The binder covered a patch on 3-hydroxyacyl-ACP dehydratase from Lactobacillus made up of the chain's N-terminal stretch, the end of a later helix with the loop that follows it, and the edge of the C-terminus. Nonpolar side chains lay there among acidic ones and exposed backbone.

Target sequence: MELNSVQIQAITDYDTPLSFLDKVIQLDETQIQAIANITMGEGFFQGHFPGNPVMPGVLTIQSMVQAAEVYCHEQGIPVPTLSQLKKARFKKMITPGNQLKIILKQTNLEKNKIEFSGEALVNDEIACSANLSFLLND

Starting binder, a nanobody: DVQLVESGGGLVQPGGSLRLSCAASESILSIYNLAWYRQGPGEQRELVAVIKSSGRTNYADSVKGRFTISRDNAKNMVYLLMSNLRPEDTAVYYCNRGRFAPWGQGTQVTVSS

This is the structural model for those sequences.
């Protein structure tokens, strides 16, 4: 299953510039793969890196969170809330002009919890990896 | 398991209105995003409107300004108010919580002159 940016925004309801996913390229019973294009958005490149803009690691994780929200919606799973981030590793800088490929693989699903193994790739090389746990509470 | 049952379809003239209903078997409207989808003859199922667990709404461009999704959490109901109906709105309408969740039977809306 593939989704365009309009369909993603209908599900996640983030306003620009907080909506990071441009396309879902694969969504099946166990994983989601999505594309995020990193542009020179003034807001998140300003901060404390003048003259050398890099995407903050928290925004890369937020892209994974948005992919999880799309995954849960399409699977008929309750809307998830990030509760825990484990083994977050930031191996490469992400700069303006980079295209991120986000891959989340479901590693656990319980009544009140869903977990993913997440990766963000630039040019087919891992730039960030993390394990994410979400609450599915009412 | 959660069941969603659609109703309220029918035959209507162009420019007319209908209100579709989606009854949930349990209190789920604050936990899931709920959506209306439609499938016209020979077409793929398309998203029409979403009401999110928070209560915020979103619409396909083809129905903005004409359709309103709403809910009543106390009654476990989601509604689709369709106004200014056109022949191209003719479809089976489905209520669901995601494309991989089980589909109900839907409710037929036919707009004809």
């Amino acid at each position: 299953m593939e989704l365009n940016s309009v369909q993603i925004q209908a599900i996640t309801d983030y306003d620009t510039p907080l909506s990071f996913l441009d396309k879902v390229i694969q969504l099946d019973e166990t994983q989601i793969q999505a594309i995020a294009n990193i542009t020179m958005g003034e807001g998140f490149f300003q901060g404390h890196f003048p003259g050398n803009p890099v995407m903050p690691g928290v925004l890369t994780i937020q892209s994974m969170v948005q992919a999880a929200e799309v995954y849960c919606h399409e699977q008929g799973i309750p809307v998830p809330t990030l509760s825990q981030l484990k083994k977050a590793r930031f191996k490469k800088m992400i700069t303006p002009g980079n295209q991120l490929k986000i891959i989340l693989k479901q590693t656990n699903l319980e009544k009140n919890k869903i977990e993913f193994s997440g990766e963000a790739l630039v040019n087919d090389e891992i730039a960030c990896s993390a394990n994410l746990s979400f609450l599915l509470n009412d | 398991d959660v069941q969603l049952v659609e109703s309220g379809g029918g035959l209507v003239q162009p420019g007319g209105s209908l209100r579709l209903s989606c009854a949930a078997s349990e209190s789920i409207l604050s936990i899931y995003n709920l959506a209306w989808y439609r499938q016209g003859p020979g077409e793929q199922r398309e998203l029409v409107a979403v009401i999110k667990s928070s209560g915020r709404t979103n619409y396909a461009d083809s129905v903005k300004g004409r359709f309103t999704i709403s809910r009543d959490n106390a009654k476990n109901m989601v509604y689709l108010l369709m106004s200014n109906l056109r022949p191209e709105d003719t479809a089976v309408y489905y209520c669901n919580r995601g494309r991989f969740a089980p589909w109900g039977q839907g409710t037929q809306v036919t707009v004809s002159s």

Residues are numbered sequentially along each chain, not by an antibody scheme. All structures and outcomes described here were computed, and none was measured. Each variant was compared with the parent, the best design up to that point, and every edit was made in the binder.

The first variant combined N33→Q, R56→F and F100→R. In CDR1, N33 had hydrogen-bonded to the backbone of target I11. In CDR2, R56 had formed a salt bridge with target D13, and in CDR3, F100 had rested against target M1, L27, D28, E74 and Q75. The variant ranked far worse, and the model could not place it reliably. Losing a charge pair or a nonpolar contact could have been responsible, but the edits could not be separated.

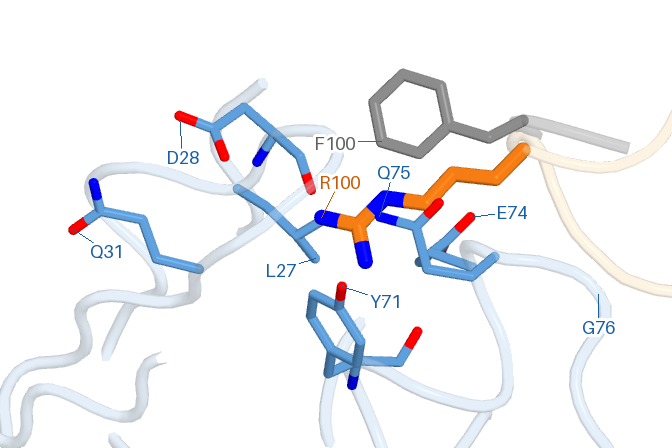
F100→R near target L27, D28, E74 and Q75, overlaid on the parent's pose, with the old side chain gray, the new one orange and target residues blue. The close-ups each come from a single predicted structure, whose polar contacts are dashed; only those that persist from model to model count as bonds in the text.

R99→Y replaced a CDR3 arginine that lay against target M1 and held target E74 through both a salt bridge and backbone hydrogen bonds. This edit was predicted to diminish binding sharply. No dependable pose emerged, plausibly because a neutral ring could not supply the charge that complemented E74.

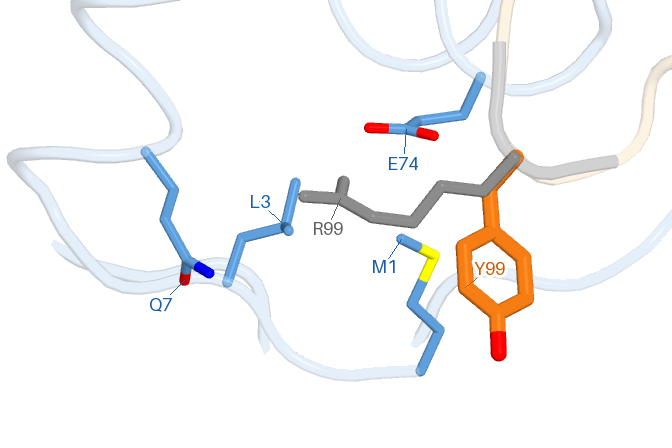
R99→Y beside target M1, L3, Q7 and E74.

F100→L exchanged the ring that spanned target M1, L27, D28, E74 and Q75 for a smaller aliphatic group. The result was a better predicted binder and became the parent. Leucine kept M1, E74, Q75 and the backbone hydrogen bond to E74, while giving up L27 and D28. It may have fitted the site more comfortably, though the contacts alone did not explain the gain.

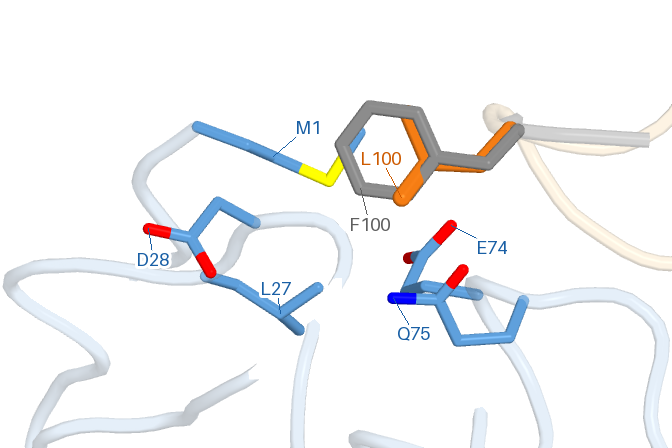
F100→L with target M1, L27, D28, E74 and Q75.

R99→I put a branched hydrocarbon in place of the arginine paired with target E74. It ranked far below the parent and yielded no trustworthy pose. Like tyrosine, isoleucine offered the carboxylate no countercharge, the likely shared cause.

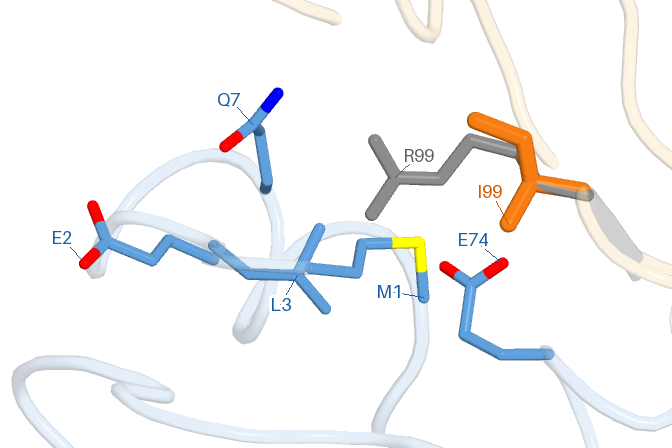
R99→I near target M1, E2, Q7 and E74.

N58→F changed a small polar CDR2 residue that had touched only target A10. Predicted binding received a large boost, and the edit was carried forward. The phenyl ring covered both A10 and V6, which sit about one turn apart on the target's first helix. Burying this small hydrophobic face probably accounted for the improvement.

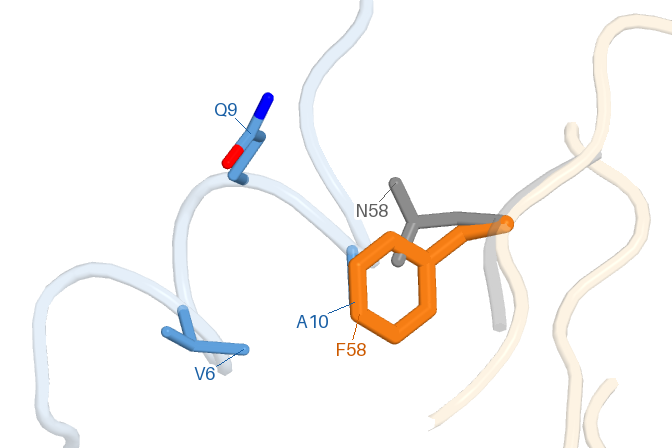
N58→F against target V6, Q9 and A10.

I31→P, F58→L and L100→I were then made together. Binder I31 had contacted target P78 and N137 and shared a backbone hydrogen bond with V79; F58 had covered target V6 and A10, and L100 had met M1, E74 and Q75. This was a much poorer predicted binder, with no reliable placement. Proline lacks an amide hydrogen and may have disturbed the pairing with V79, although either of the other edits could also have contributed.

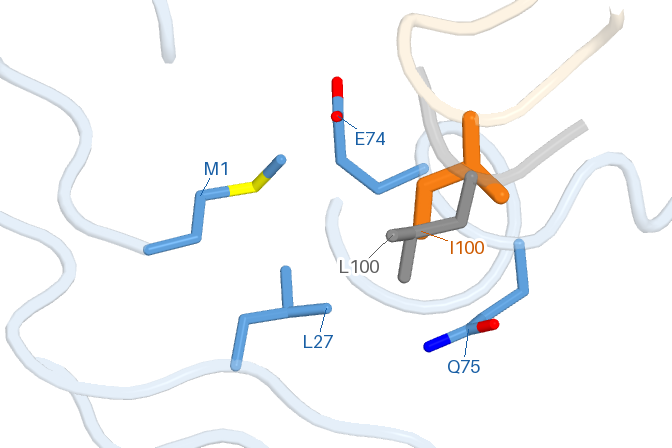
L100→I with target M1, L27, E74 and Q75.

Another variant joined I31→L, R56→E and F58→W. In the parent, I31 lay by target P78, V79 and N137, R56 bridged to target D13 and D15, and F58 sat over V6 and A10. The combination ranked much worse. Tryptophan preserved both helix contacts and leucine lost N137, while glutamate brought a negative charge close to D13. That switch from attraction to repulsion was the likeliest cause, even though binder K52 gained a salt bridge to D13.

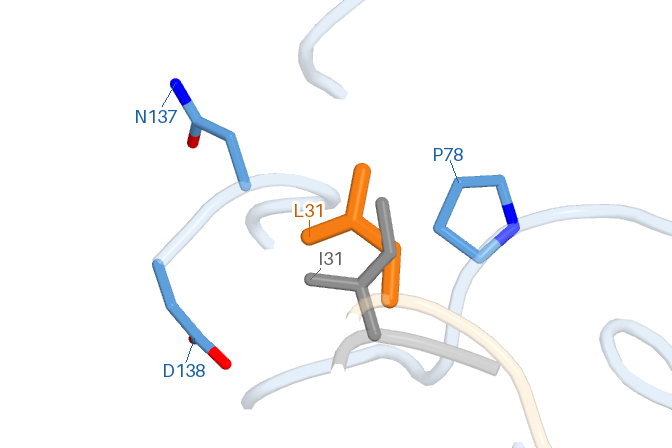
I31→L near target P78, N137 and D138.

I31→Y, N33→H and S53→V altered three residues around target I11 and V79. I31 had touched target P78 and N137 while bonding to the V79 backbone, N33 had bonded to the I11 backbone, and S53 had only grazed V79. Together the edits were predicted to boost binding, and all three entered the parent. Y31 kept the V79 bond and N137 but left P78. H33 traded its predecessor's hydrogen bond for packing against I11 and V79, and V53 also settled against V79. Fuller burial of these nonpolar side chains may have helped, but no single edit could be credited.

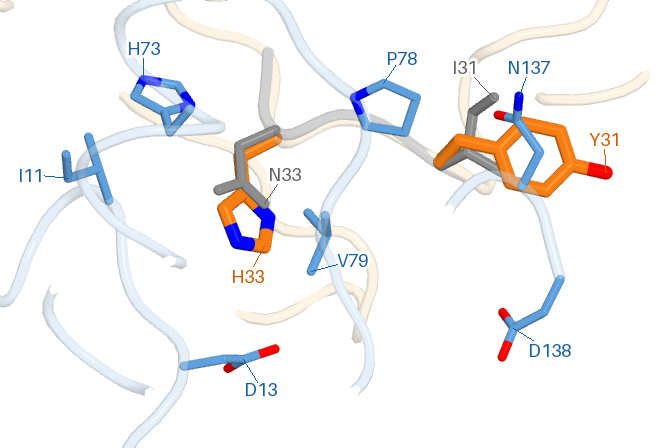
I31→Y and N33→H among target I11, P78, V79 and N137.

L100→E placed an acid where leucine had contacted target M1, E74 and Q75. Predicted binding was greatly diminished. The backbone bond to E74 survived, but the M1 contact disappeared, as did one hydrogen bond from binder R99 to E74 and the contact of binder V50 with target A10. A carboxylate was probably a poor neighbor for both the methionine and the acidic E74.

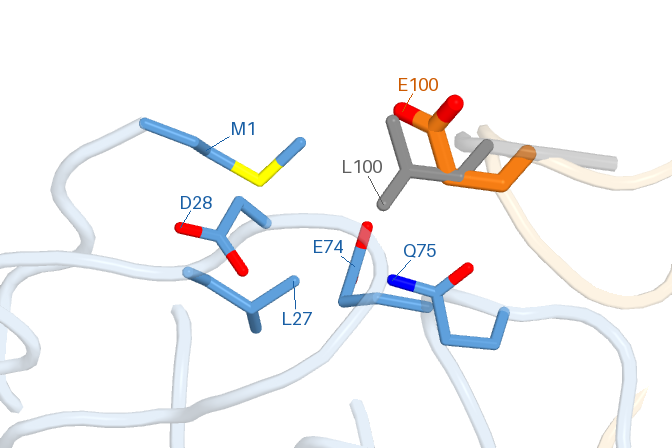
L100→E beside target M1, D28, E74 and Q75.

H33→N, F58→N and L100→F restored three starting residues. The parent's side chains had touched target I11 and V79, V6 and A10, and M1, E74 and Q75, respectively. The variant fell far down the ranking. The original contacts returned, so position 33 no longer packed against I11 or V79 and position 58 no longer reached V6. The outcome agreed with the earlier single edits at 58 and 100, but left the role of H33 unresolved.

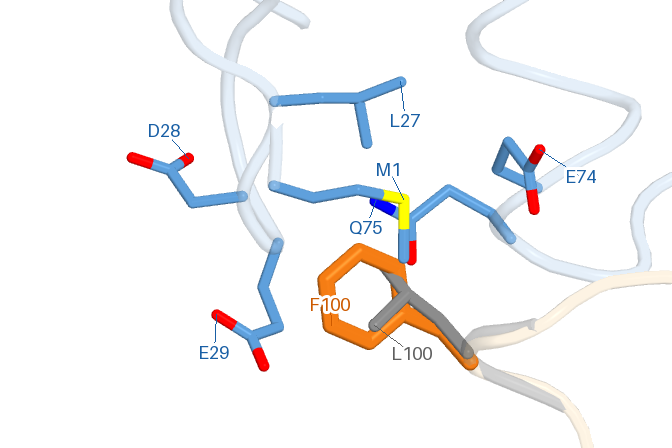
L100→F with target M1, L27, D28, E74 and Q75.

F58→I substituted a shorter, branched side chain for the ring lying across target V6 and A10. It made a far poorer predicted binder. Isoleucine touched only A10, and binder V50 lost its own contact with that residue. Hydrophobicity alone was evidently insufficient: isoleucine, like asparagine, seemed to lack the reach to cover V6.

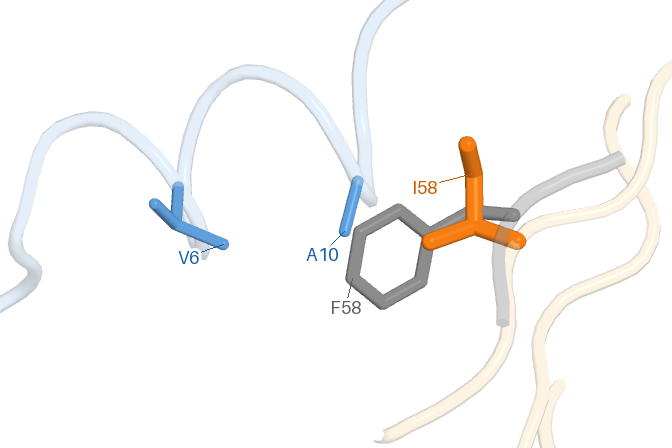
F58→I facing target V6 and A10.

F58→V, G98→P and L100→H came as a set. F58 had covered target V6 and A10, G98 had just brushed target H73, E74 and G76, and L100 had adjoined M1, E74 and Q75. The set ranked far worse, and its pose was uncertain. Valine was presumably too short for V6, and proline may have distorted CDR3 next to R99, but neither effect was isolated.

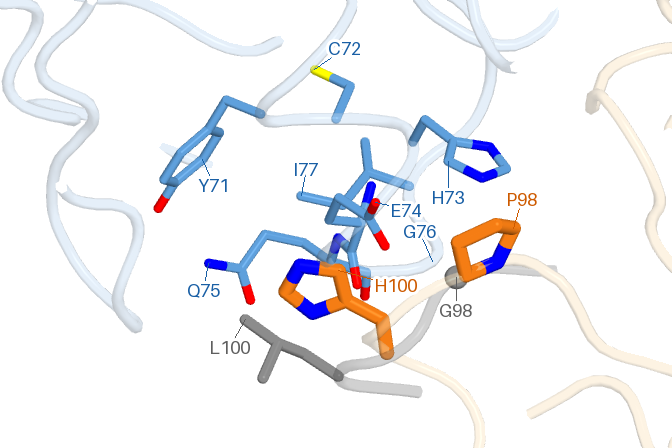
L100→H and G98→P near target H73, E74, Q75 and G76, overlaid on the parent's pose.

Y31→F, S54→G and L100→I removed two hydroxyl groups and shifted a branch point. Y31 had engaged target V79 and N137, S54 had hydrogen-bonded to target D13, and L100 had lain against M1, E74 and Q75. These modest edits were predicted to diminish binding severely, and no convincing complex was found. Glycine could not reproduce a serine hydroxyl's bond to D13. Isoleucine at 100 was also suspect, having appeared in an earlier low-ranking combination, though it was never tested alone.

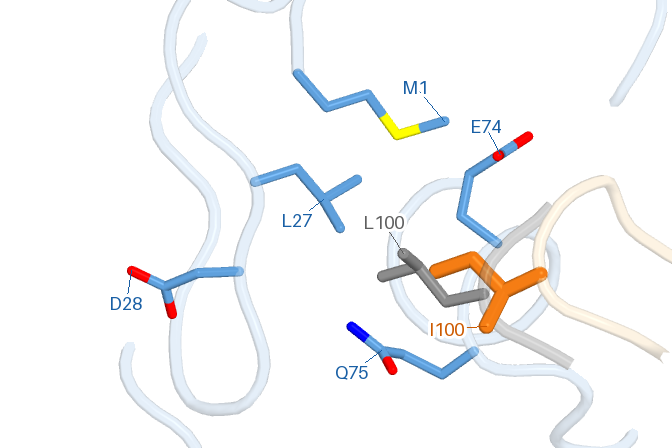
L100→I among target M1, L27, D28, E74 and Q75.

R99→H offered a polar ring in place of the arginine that contacted target M1 and paired with E74. It ranked much worse than the parent. Histidine still touched both residues and hydrogen-bonded to E74, but the salt bridge and the backbone-to-backbone bond were gone, and binder L100 lost M1. Histidine is short and mostly neutral, so all three replacements at 99 pointed to a need for a long cationic side chain.

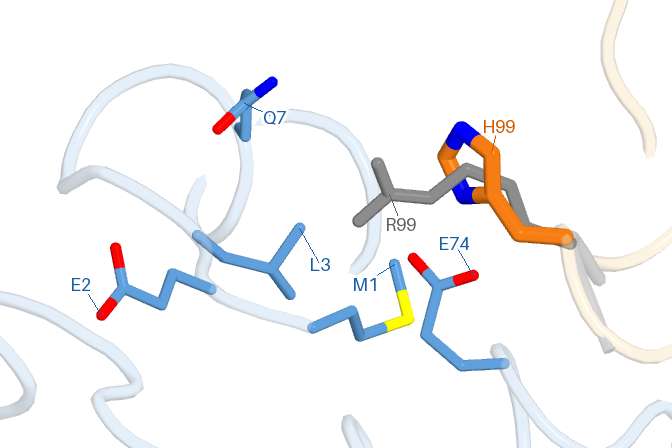
R99→H with target M1, E2, Q7 and E74.

Y31→I, H33→N and L100→Q changed the residues that had met target V79 and N137, I11 and V79, and M1, E74 and Q75, respectively. The variant was a much poorer predicted binder. I31 regained P78, N33 exchanged its packing for the bond to the I11 backbone, and Q100 touched the same residues as leucine. Reduced nonpolar burial at 33 or 100 was a plausible reason, though their shares could not be told apart.

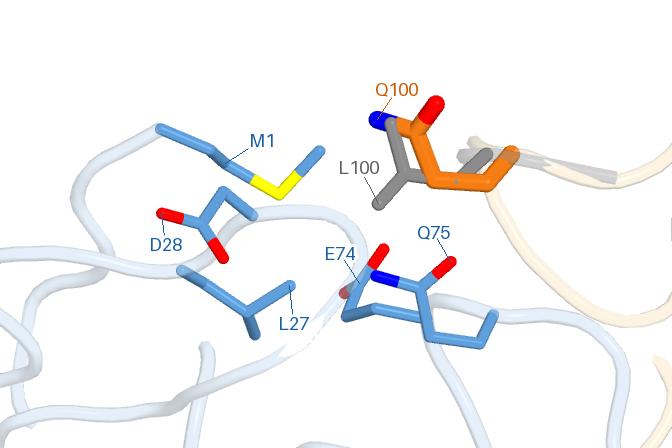
L100→Q beside target M1, E74 and Q75.

The best design overall therefore carried I31→Y, N33→H, S53→V, N58→F and F100→L. It ranked far better than the starting nanobody, and its interface was modelled with confidence.

Final sequence: DVQLVESGGGLVQPGGSLRLSCAASESILSYYHLAWYRQGPGEQRELVAVIKVSGRTFYADSVKGRFTISRDNAKNMVYLLMSNLRPEDTAVYYCNRGRLAPWGQGTQVTVSS

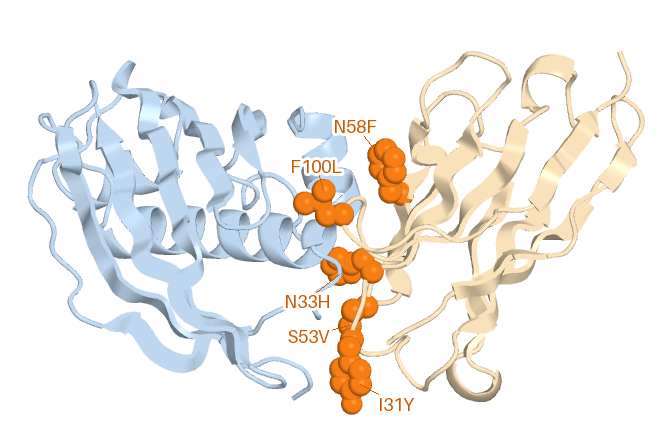
The whole final complex, with the target pale blue, the binder pale orange and the side chains that differ from the start as orange spheres.

On this target, the predictions favored positive charge at the acidic sites and well-fitted nonpolar groups beside them. Single edits gave the firmest guidance: arginine at binder position 99 to pair with target E74, phenylalanine at 58 to span V6 and A10, and leucine at 100 against M1, E74 and Q75. Binder Y31, H33 and V53 were favored as a group around target I11, V79 and N137, with the backbone bond from position 31 to V79 intact. K52, S54 and R56 supplied polar partners for target D13, and R56 for D15 too, although their value was not tested individually. The predictions disfavored neutral residues at 99, side chains at 58 too short to reach V6, and an acid at 100. Less certainly, since these appeared only in combinations, they also disfavored an acid at 56 and proline at 31 or 98.